Edits to an antibody Fv against a Pedobacter rhodanese domain-containing protein

The starting design was an antibody Fv modelled against a rhodanese domain-containing protein from an unclassified Pedobacter. All structures here were computed, and every effect on binding is a prediction drawn from them, not a measurement.

Target sequence: MGEADITEIGGEELSVLMESSATLVVDVRELSELPKLNPKVIRQVPMSKFNTYLQTDIPQKNIVLLCQHGIRSVTAAEALNDKYGNTKNIYSLKGGIAKWQNYLKEVQR

Starting design: VH: EVQLQQSGTVLARPGTSVKMSCKASGYGATRRALHWVKQRPGQGLEWIGSIRMGSGSTNYKQKFKGKAKLTAVTSASTAYMEVNSLTNEDSAVYYCTRNEILIDMAYWGQGTLVTVSA VL: DIQMTQTTSSLSASLGDRVTIGCRASQDISLDLNWYQQKPDGAVRLLIYYASNLQSGVPSRFSGSGSGTHFSLTISNLEQEDIGTYFCHQGYSYPLTFGSGTKLEIK

Predicted starting complex, target first:
């Protein structure tokens, strides 16, 4: 079994992935955290509710998780990778919003 | 339930290195992060760094970069930490601790006591 | 670096008491706060994760609350086995950091 692992990516690769309709970007921050991101572009699924989200079916081939500093998003990505393994590409934004603000300006509210 | 078994007590001289181990048993995700935590006598807990068991990817607290080296043998479910250039400041109990799905540092090993003395 | 402050380093209470241990983060860490218990023999276990969730196998007399910068661990109906040192921990930003600990003793 050649088991896939999650991939940690930067803002440049995130920008490229976001051009594809096969990509879902998930923000795992709690609703009160700033800065706010545009929900039409980035789906928000707080870590506090993420276990429930794991029960749903995600149609997209690429899933990118992000949070403020890229720690929680790795944890969430690992949970998705347990579910989807080799059937989807699972990514986490390394360093999170804090590191990649310039690449995220266009999706801020 | 994941159980973590750490290697035994080390008595070491200054200037040497020590390599300690942390073996996981029971079923659980082999790709979860495993952390190392230092506790000097009578002191609190200090995070050293972490390693993702599957990829070998590491994160270190700055003061431990170059001082501690984290490695893993995923097929044996075993993580290792090597601490070099030992001084009295390195005398401590060292814990390994592993994440569970969505839960940080959920399981803890029993600790490895390292005593550095001339 | 995020500093985690437990201003009470030692606490003495009687069996059956309700005890509250505080933890303050130097910046907003959302809900990313865990509580750990270290027994006198050195054994460490997780009690509460993500501010308020009770870990499996931990007695329900333990509870956690708070968000942002102020967090609390509450032990209701204190028992002898609760002797130990309690640490808060943030997973929000590297480096991961612990509070200095609150040692709990039974009168």
């Amino acid at each position: 079994m050649g088991e896939a692992d999650i991939t940690e990516i930067g803002g440049e690769e995130l920008s490229v992935l976001m051009e594809s309709s096969a990509t879902l970007v998930v923000d795992v921050r709690e609703l009160s955290e700033l800065p706010k991101l545009n929900p039409k572009v980035i789906r928000q699924v707080p870590m506090s509710k993420f276990n429930t989200y794991l029960q749903t079916d995600i149609p997209q081939k690429n899933i990118v998780l992000l949070c403020q500093h890229g720690i929680r998003s790795v944890t969430a990505a690992e949970a998705l990778n347990d579910k989807y393994g080799n059937t989807k590409n699972i990514y986490s934004l390394k360093g999170g919003i804090a590191k990649w603000q310039n690449y995220l300006k266009e999706v801020q509210r | 339930e994941v159980q973590l078994q750490q290697s035994g007590t080390v008595l070491a001289r200054p200037g040497t290195s020590v390599k300690m181990s942390c073996k996981a048993s029971g079923y659980g995700a082999t790709r979860r992060a495993l952390h190392w935590v230092k506790q000097r006598p009578g002191q609190g807990l200090e995070w050293i760094g972490s390693i993702r068991m599957g990829s070998g990817s590491t994160n270190y607290k700055q003061k431990f970069k170059g001082k501690a080296k984290l490695t893993a043998v995923t097929s044996a479910s075993t993580a290792y930490m090597e601490v070099n250039s030992l001084t009295n400041e390195d005398s401590a109990v060292y814990y390994c601790t592993r994440n569970e799905i969505l839960i940080d540092m959920a399981y803890w090993g029993q600790g490895t006591l390292v005593t550095v003395s001339a | 670096d995020i500093q985690m402050t437990q201003t009470t380093s030692s606490l003495s209470a009687s069996l059956g008491d309700r005890v509250t241990i505080g933890c303050r983060a130097s910046q907003d860490i959302s809900l990313d706060l865990n509580w750990y218990q270290q027994k006198p023999d050195g054994a460490v276990r997780l009690l509460i994760y993500y501010a308020s969730n009770l870990q499996s196998g931990v007695p329900s007399r333990f509870s956690g609350s708070g968000s942002g910068t102020h967090f609390s661990l509450t032990i209701s109906n204190l028992e002898q086995e609760d002797i130990g040192t309690y640490f808060c921990h943030q997973g929000y930003s590297y480096p991961l950091t612990f509070g200095s600990g609150t040692k709990l003793e039974i009168k």

Numbering is sequential along each chain and follows no antibody scheme. Binder residues carry the label VH or VL, and unlabelled residues belong to the target.

The heavy chain met an acidic stretch of the target with arginines. VH R31 formed a salt bridge with E3, VH R32 with D82, and VH R52 with D5 and E78. In CDR-H3, VH L102 rested against the helical residues F50, N51, T75 and A79. On the light chain, VL S30 hydrogen-bonded to E33, VL L31 and VL Y50 met E30, and VL D32 lay against R72. VL Y92, VL S93 and VL Y94 in CDR-L3 covered Q68, H69, I71 and R72. This design was the first template, meaning the best design so far, on which each variant was built and against which it was judged.

VL S93P was expected to reduce affinity. The proline in CDR-L3 touched H69 just as the serine had, and new hydrogen bonds even appeared from VH D104 to T75 and from VL Y92 to E33. The contacts therefore did not explain the result, though proline's restricted backbone may have suited this loop poorly.

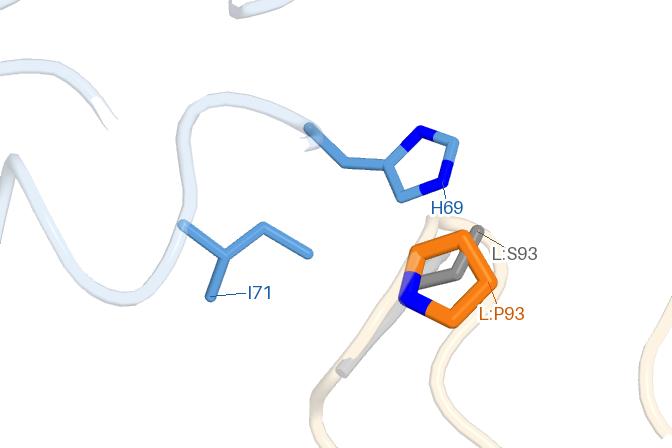
VL S93P beside H69 and I71, with the old side chain in gray, the new one in orange and target residues in blue. These views use one predicted model apiece and draw its polar contacts as dashes; a bond that most other predictions lack is treated as absent in the text.

With VH L102Q, the modelled interface deteriorated. The leucine had lain against F50, N51, T75 and A79, whereas glutamine kept only T75 of these and reached M47. Neighboring VH I101 settled against A79, but this did not compensate. A polar amide was probably a poor substitute for leucine on this largely nonpolar patch.

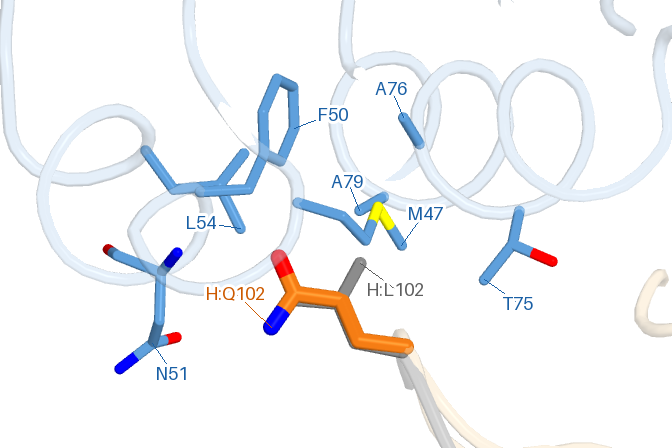
VH L102Q with target residues including M47, F50, N51, T75 and A79.

VH I101V left predicted affinity about the same. The isoleucine in CDR-H3 had only grazed A79 and D82, and the shorter valine sat against A79. The extra carbon of isoleucine seemed to contribute little, and the template was kept.

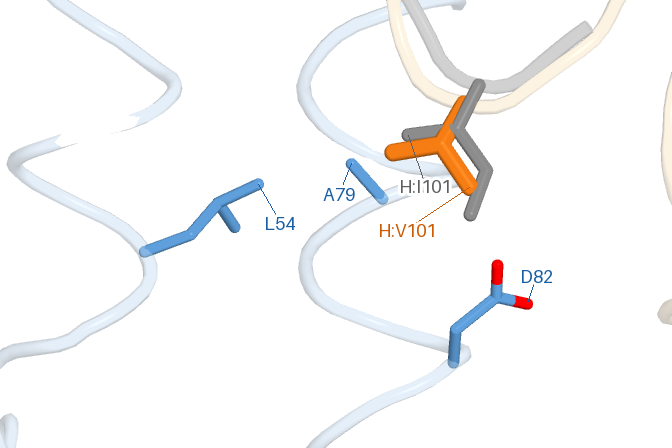
VH I101V near the target's L54, A79 and D82.

VL Y94F made no appreciable difference to the modelled interface. Both rings lay against I71, which suggested that the tyrosine hydroxyl was dispensable at this nonpolar contact.

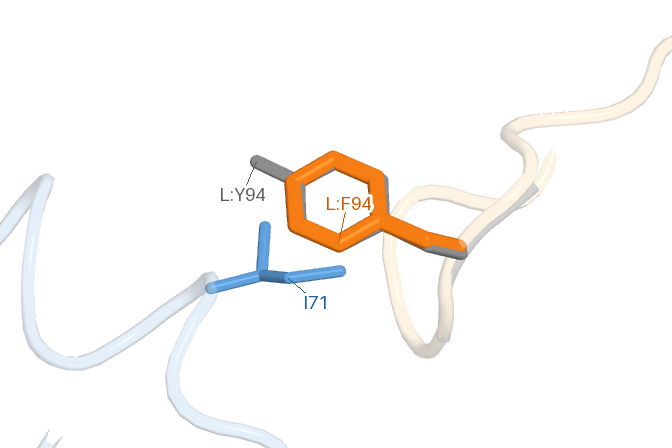
VL Y94F beside the target's I71.

For VL Y92F, too, the modelled interface held steady. Phenylalanine preserved the contacts with Q68, H69 and R72, so the ring appeared to matter more than its hydroxyl. VL Y50 gained a hydrogen bond to R72 without any net benefit, and the starting design remained the template.

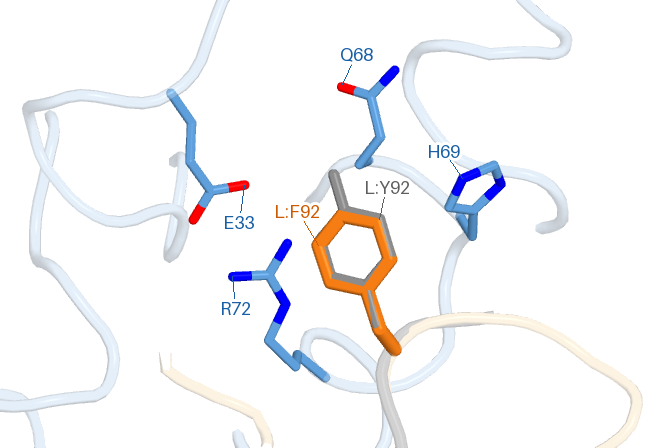
VL Y92F among E33, Q68, H69 and R72.

VH T30L was expected to enhance affinity. The threonine in CDR-H1 had made no lasting contact with the target, and the leucine merely brushed D5. The more substantial changes came elsewhere: VH R31 added a salt bridge to D82, the backbone of VH A33 hydrogen-bonded to E78, and VH L102 exchanged T75 for M47. The benefit was probably indirect, arising from a shift in how CDR-H1 sat against the acidic residues. This variant became the template.

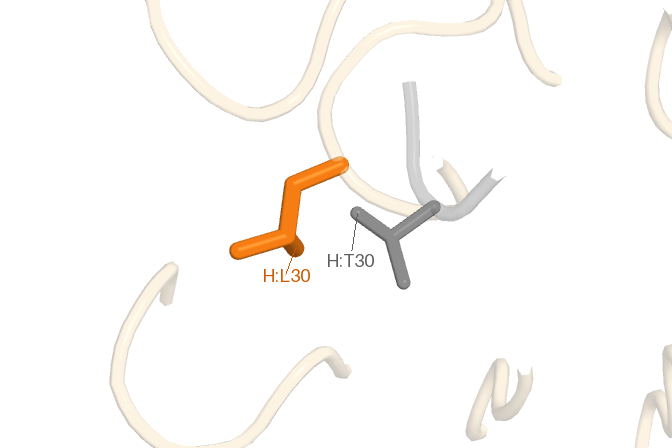
VH T30L, with no target residue close enough to be drawn.

The modelled interface deteriorated with VH A33P. Alanine's backbone hydrogen bond to E78 gave way to simple contact with the proline ring. Proline has no amide hydrogen to donate to a carboxylate, which offered a likely explanation. VH R52 also lost its packing against E78, VH L102 moved from M47 back to T75, and a salt bridge that VL D32 made with R72 in the template disappeared. A new hydrogen bond from VH S55 to D5 did not offset these changes.

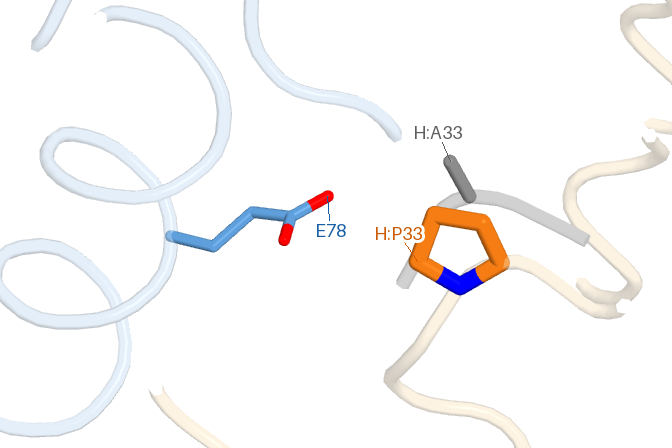
VH A33P next to the target's E78.

VH G54L improved the modelled interface. Glycine at this CDR-H2 position had no steady contact with the target, while leucine reached E3 and D5 in the loop near the target's N terminus. Although both residues are acidic, their backbone and methylene groups offer surface for packing, and the leucine plausibly filled unused space beside them. The edit was carried forward, giving a template with VH T30L + VH G54L.

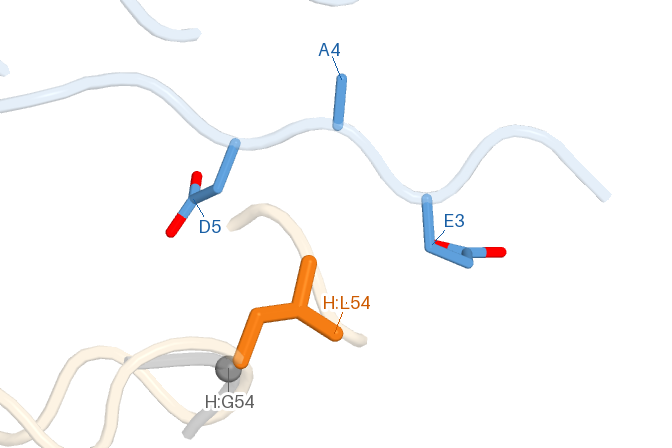
VH G54L alongside E3, A4 and D5.

VH S55K was expected to leave affinity essentially unchanged. Where serine had made no persistent contact, lysine lay along D5 and hydrogen-bonded to T7 and the backbone of I6. The cost of ordering and desolvating a long charged side chain may have cancelled the value of these bonds. The serine stayed.

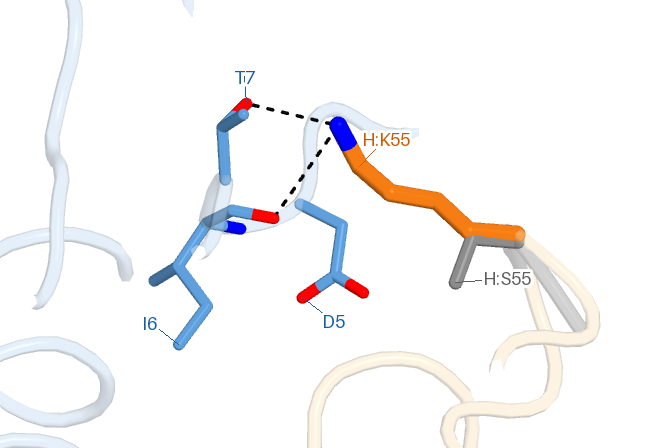
VH S55K with D5, I6 and T7.

VH A33P, tried on the template that now included VH L54, was again expected to reduce affinity. The backbone hydrogen bond to E78 vanished, and this time the proline hardly reached that residue. VH R52 lost its packing against both I6 and E78, the VL D32 salt bridge to R72 broke, and VH L102 regained T75. The same outcome on both templates strengthened the inference that position 33 of VH needed a free backbone amide.

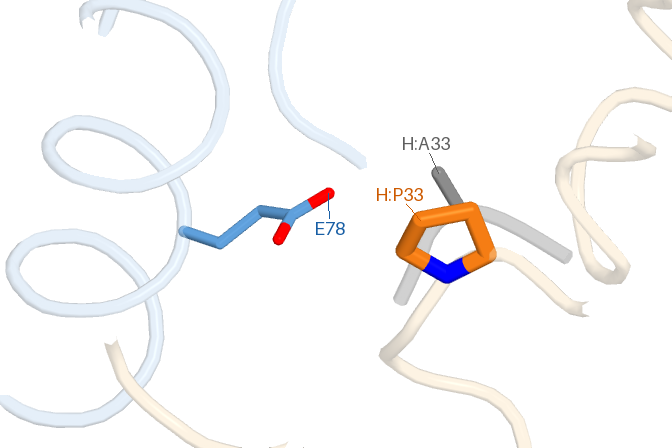
VH A33P and the target's E78, on the template containing VH L54.

With VL S93D, the modelled interface neither improved nor deteriorated. Aspartate kept the serine's contact with H69 and added a hydrogen bond to it, which may have done little more than replace bonds to water. This tolerance fitted the idea that proline's earlier difficulty here lay in the backbone.

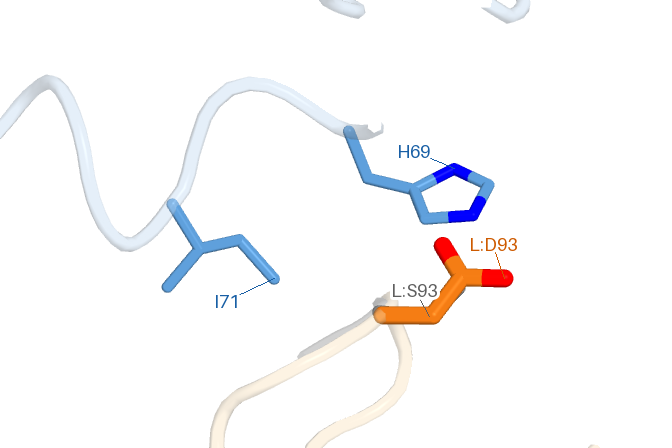
VL S93D near H69 and I71.

VL Y94M had little effect on predicted affinity. Methionine took over the contact with I71, suggesting that a flexible nonpolar chain could serve as well as an aromatic ring.

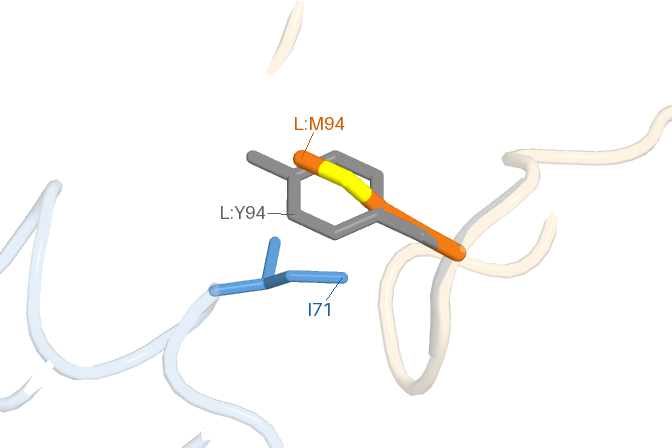
VL Y94M against the target's I71.

Predicted affinity also stayed level with VL Y94R. Arginine lay against I71 as tyrosine had, presumably through the aliphatic part of its side chain, and formed no salt bridge. The position appeared to accept varied side chains long enough to reach I71, and the template kept its tyrosine.

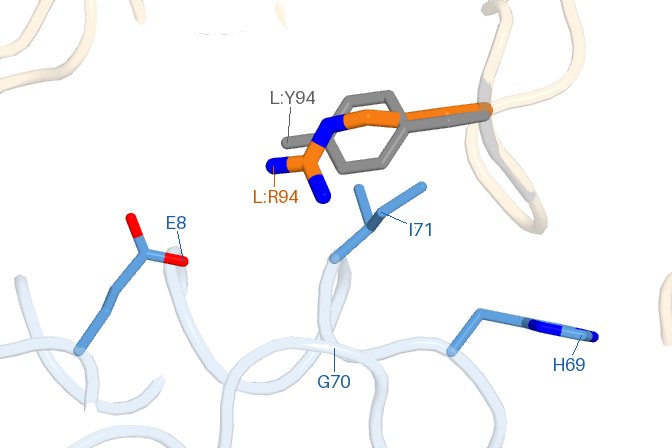
VL Y94R with E8, H69, G70 and I71.

VL D32A was expected to enhance affinity. The aspartate in CDR-L1 had lain against R72 and formed a salt bridge with it, whereas alanine made only marginal contact. Since an interaction was lost and none gained, the contacts alone did not account for the result. One possibility was that the carboxylate cost more to desolvate than the bridge returned, or was repelled by E30 and E33, which met the same CDR. The edit joined the template.

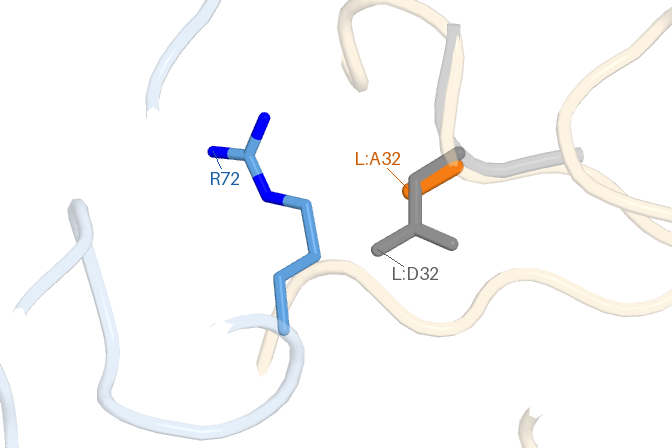
VL D32A beside the target's R72.

VH N99H left the modelled interface about as good as before. Asparagine in CDR-H3 had hydrogen-bonded to E78, and histidine retained such a bond while also resting against T75 and E78. Either polar side chain seemed able to satisfy the glutamate, and with no clear gain from the added bulk, the asparagine was retained.

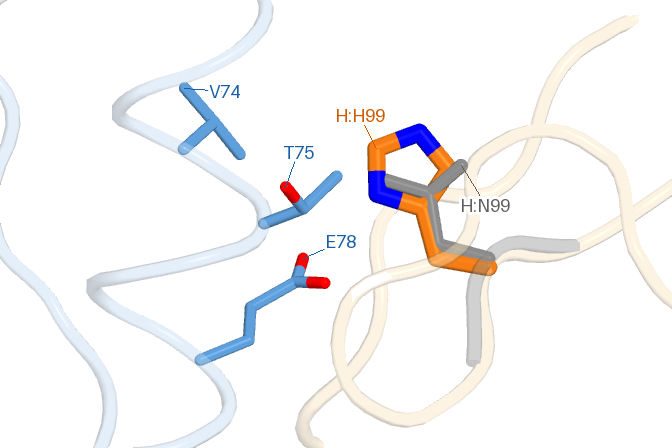
VH N99H near V74, T75 and E78.

VH R52T caused the modelled interface to deteriorate. The arginine in CDR-H2 had formed salt bridges with D5 and E78 and lain against I6 and E78, while threonine only skimmed D5 and E8. The backbones of VH L54 and VH S55 gained hydrogen bonds to D5, and VH S57 gained one to E8. These neutral bonds apparently could not replace a long cationic side chain spanning the acidic loop and helix.

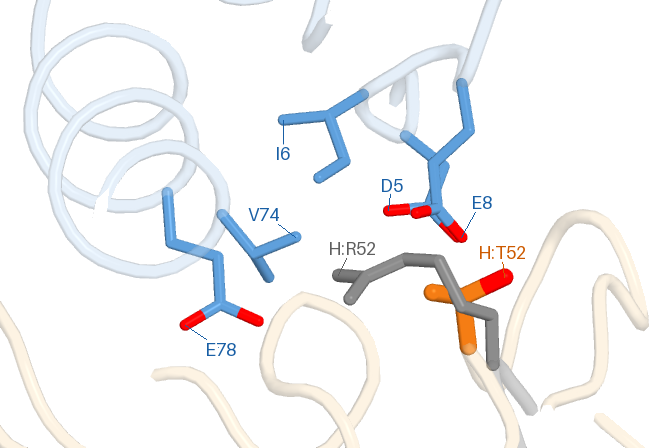
VH R52T with D5, I6, E8, V74 and E78.

The best design overall carried VH T30L + VH G54L + VL D32A. Its modelled interface was predicted with confidence and was far better than that of the starting design.

Final design: VH: EVQLQQSGTVLARPGTSVKMSCKASGYGALRRALHWVKQRPGQGLEWIGSIRMLSGSTNYKQKFKGKAKLTAVTSASTAYMEVNSLTNEDSAVYYCTRNEILIDMAYWGQGTLVTVSA VL: DIQMTQTTSSLSASLGDRVTIGCRASQDISLALNWYQQKPDGAVRLLIYYASNLQSGVPSRFSGSGSGTHFSLTISNLEQEDIGTYFCHQGYSYPLTFGSGTKLEIK

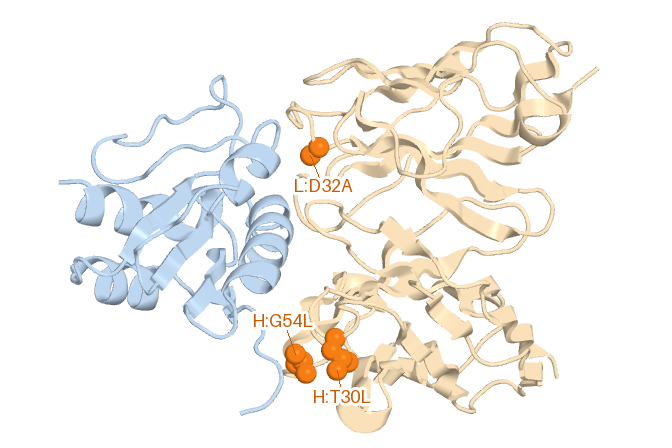
The whole final complex, with the target in pale blue, the binder in pale orange and the side chains that differ from the start as orange spheres.

For this target, the predictions favored positive charge facing E3, D5, E78 and D82, supplied by VH R31, VH R32 and VH R52, of which only the last was tested by an edit. E78 was also served by the backbone of VH A33 and a polar side chain at VH 99. They favored a hydrophobic residue at VH 102 against M47, F50, N51, A76 and A79, and leucines at VH 30 and VH 54 near the N-terminal loop. On the light chain, they favored a small neutral residue at VL 32, with VL Y50 covering E30, M47, S48 and R72 and an aromatic ring at VL 92 over Q68, H69 and R72. VL 94 accepted several sizeable side chains against I71. The changes to avoid were proline at VH 33 or VL 93, glutamine at VH 102, and a short neutral replacement for VH R52. Extra hydrogen bonds or salt bridges did not by themselves predict tighter binding.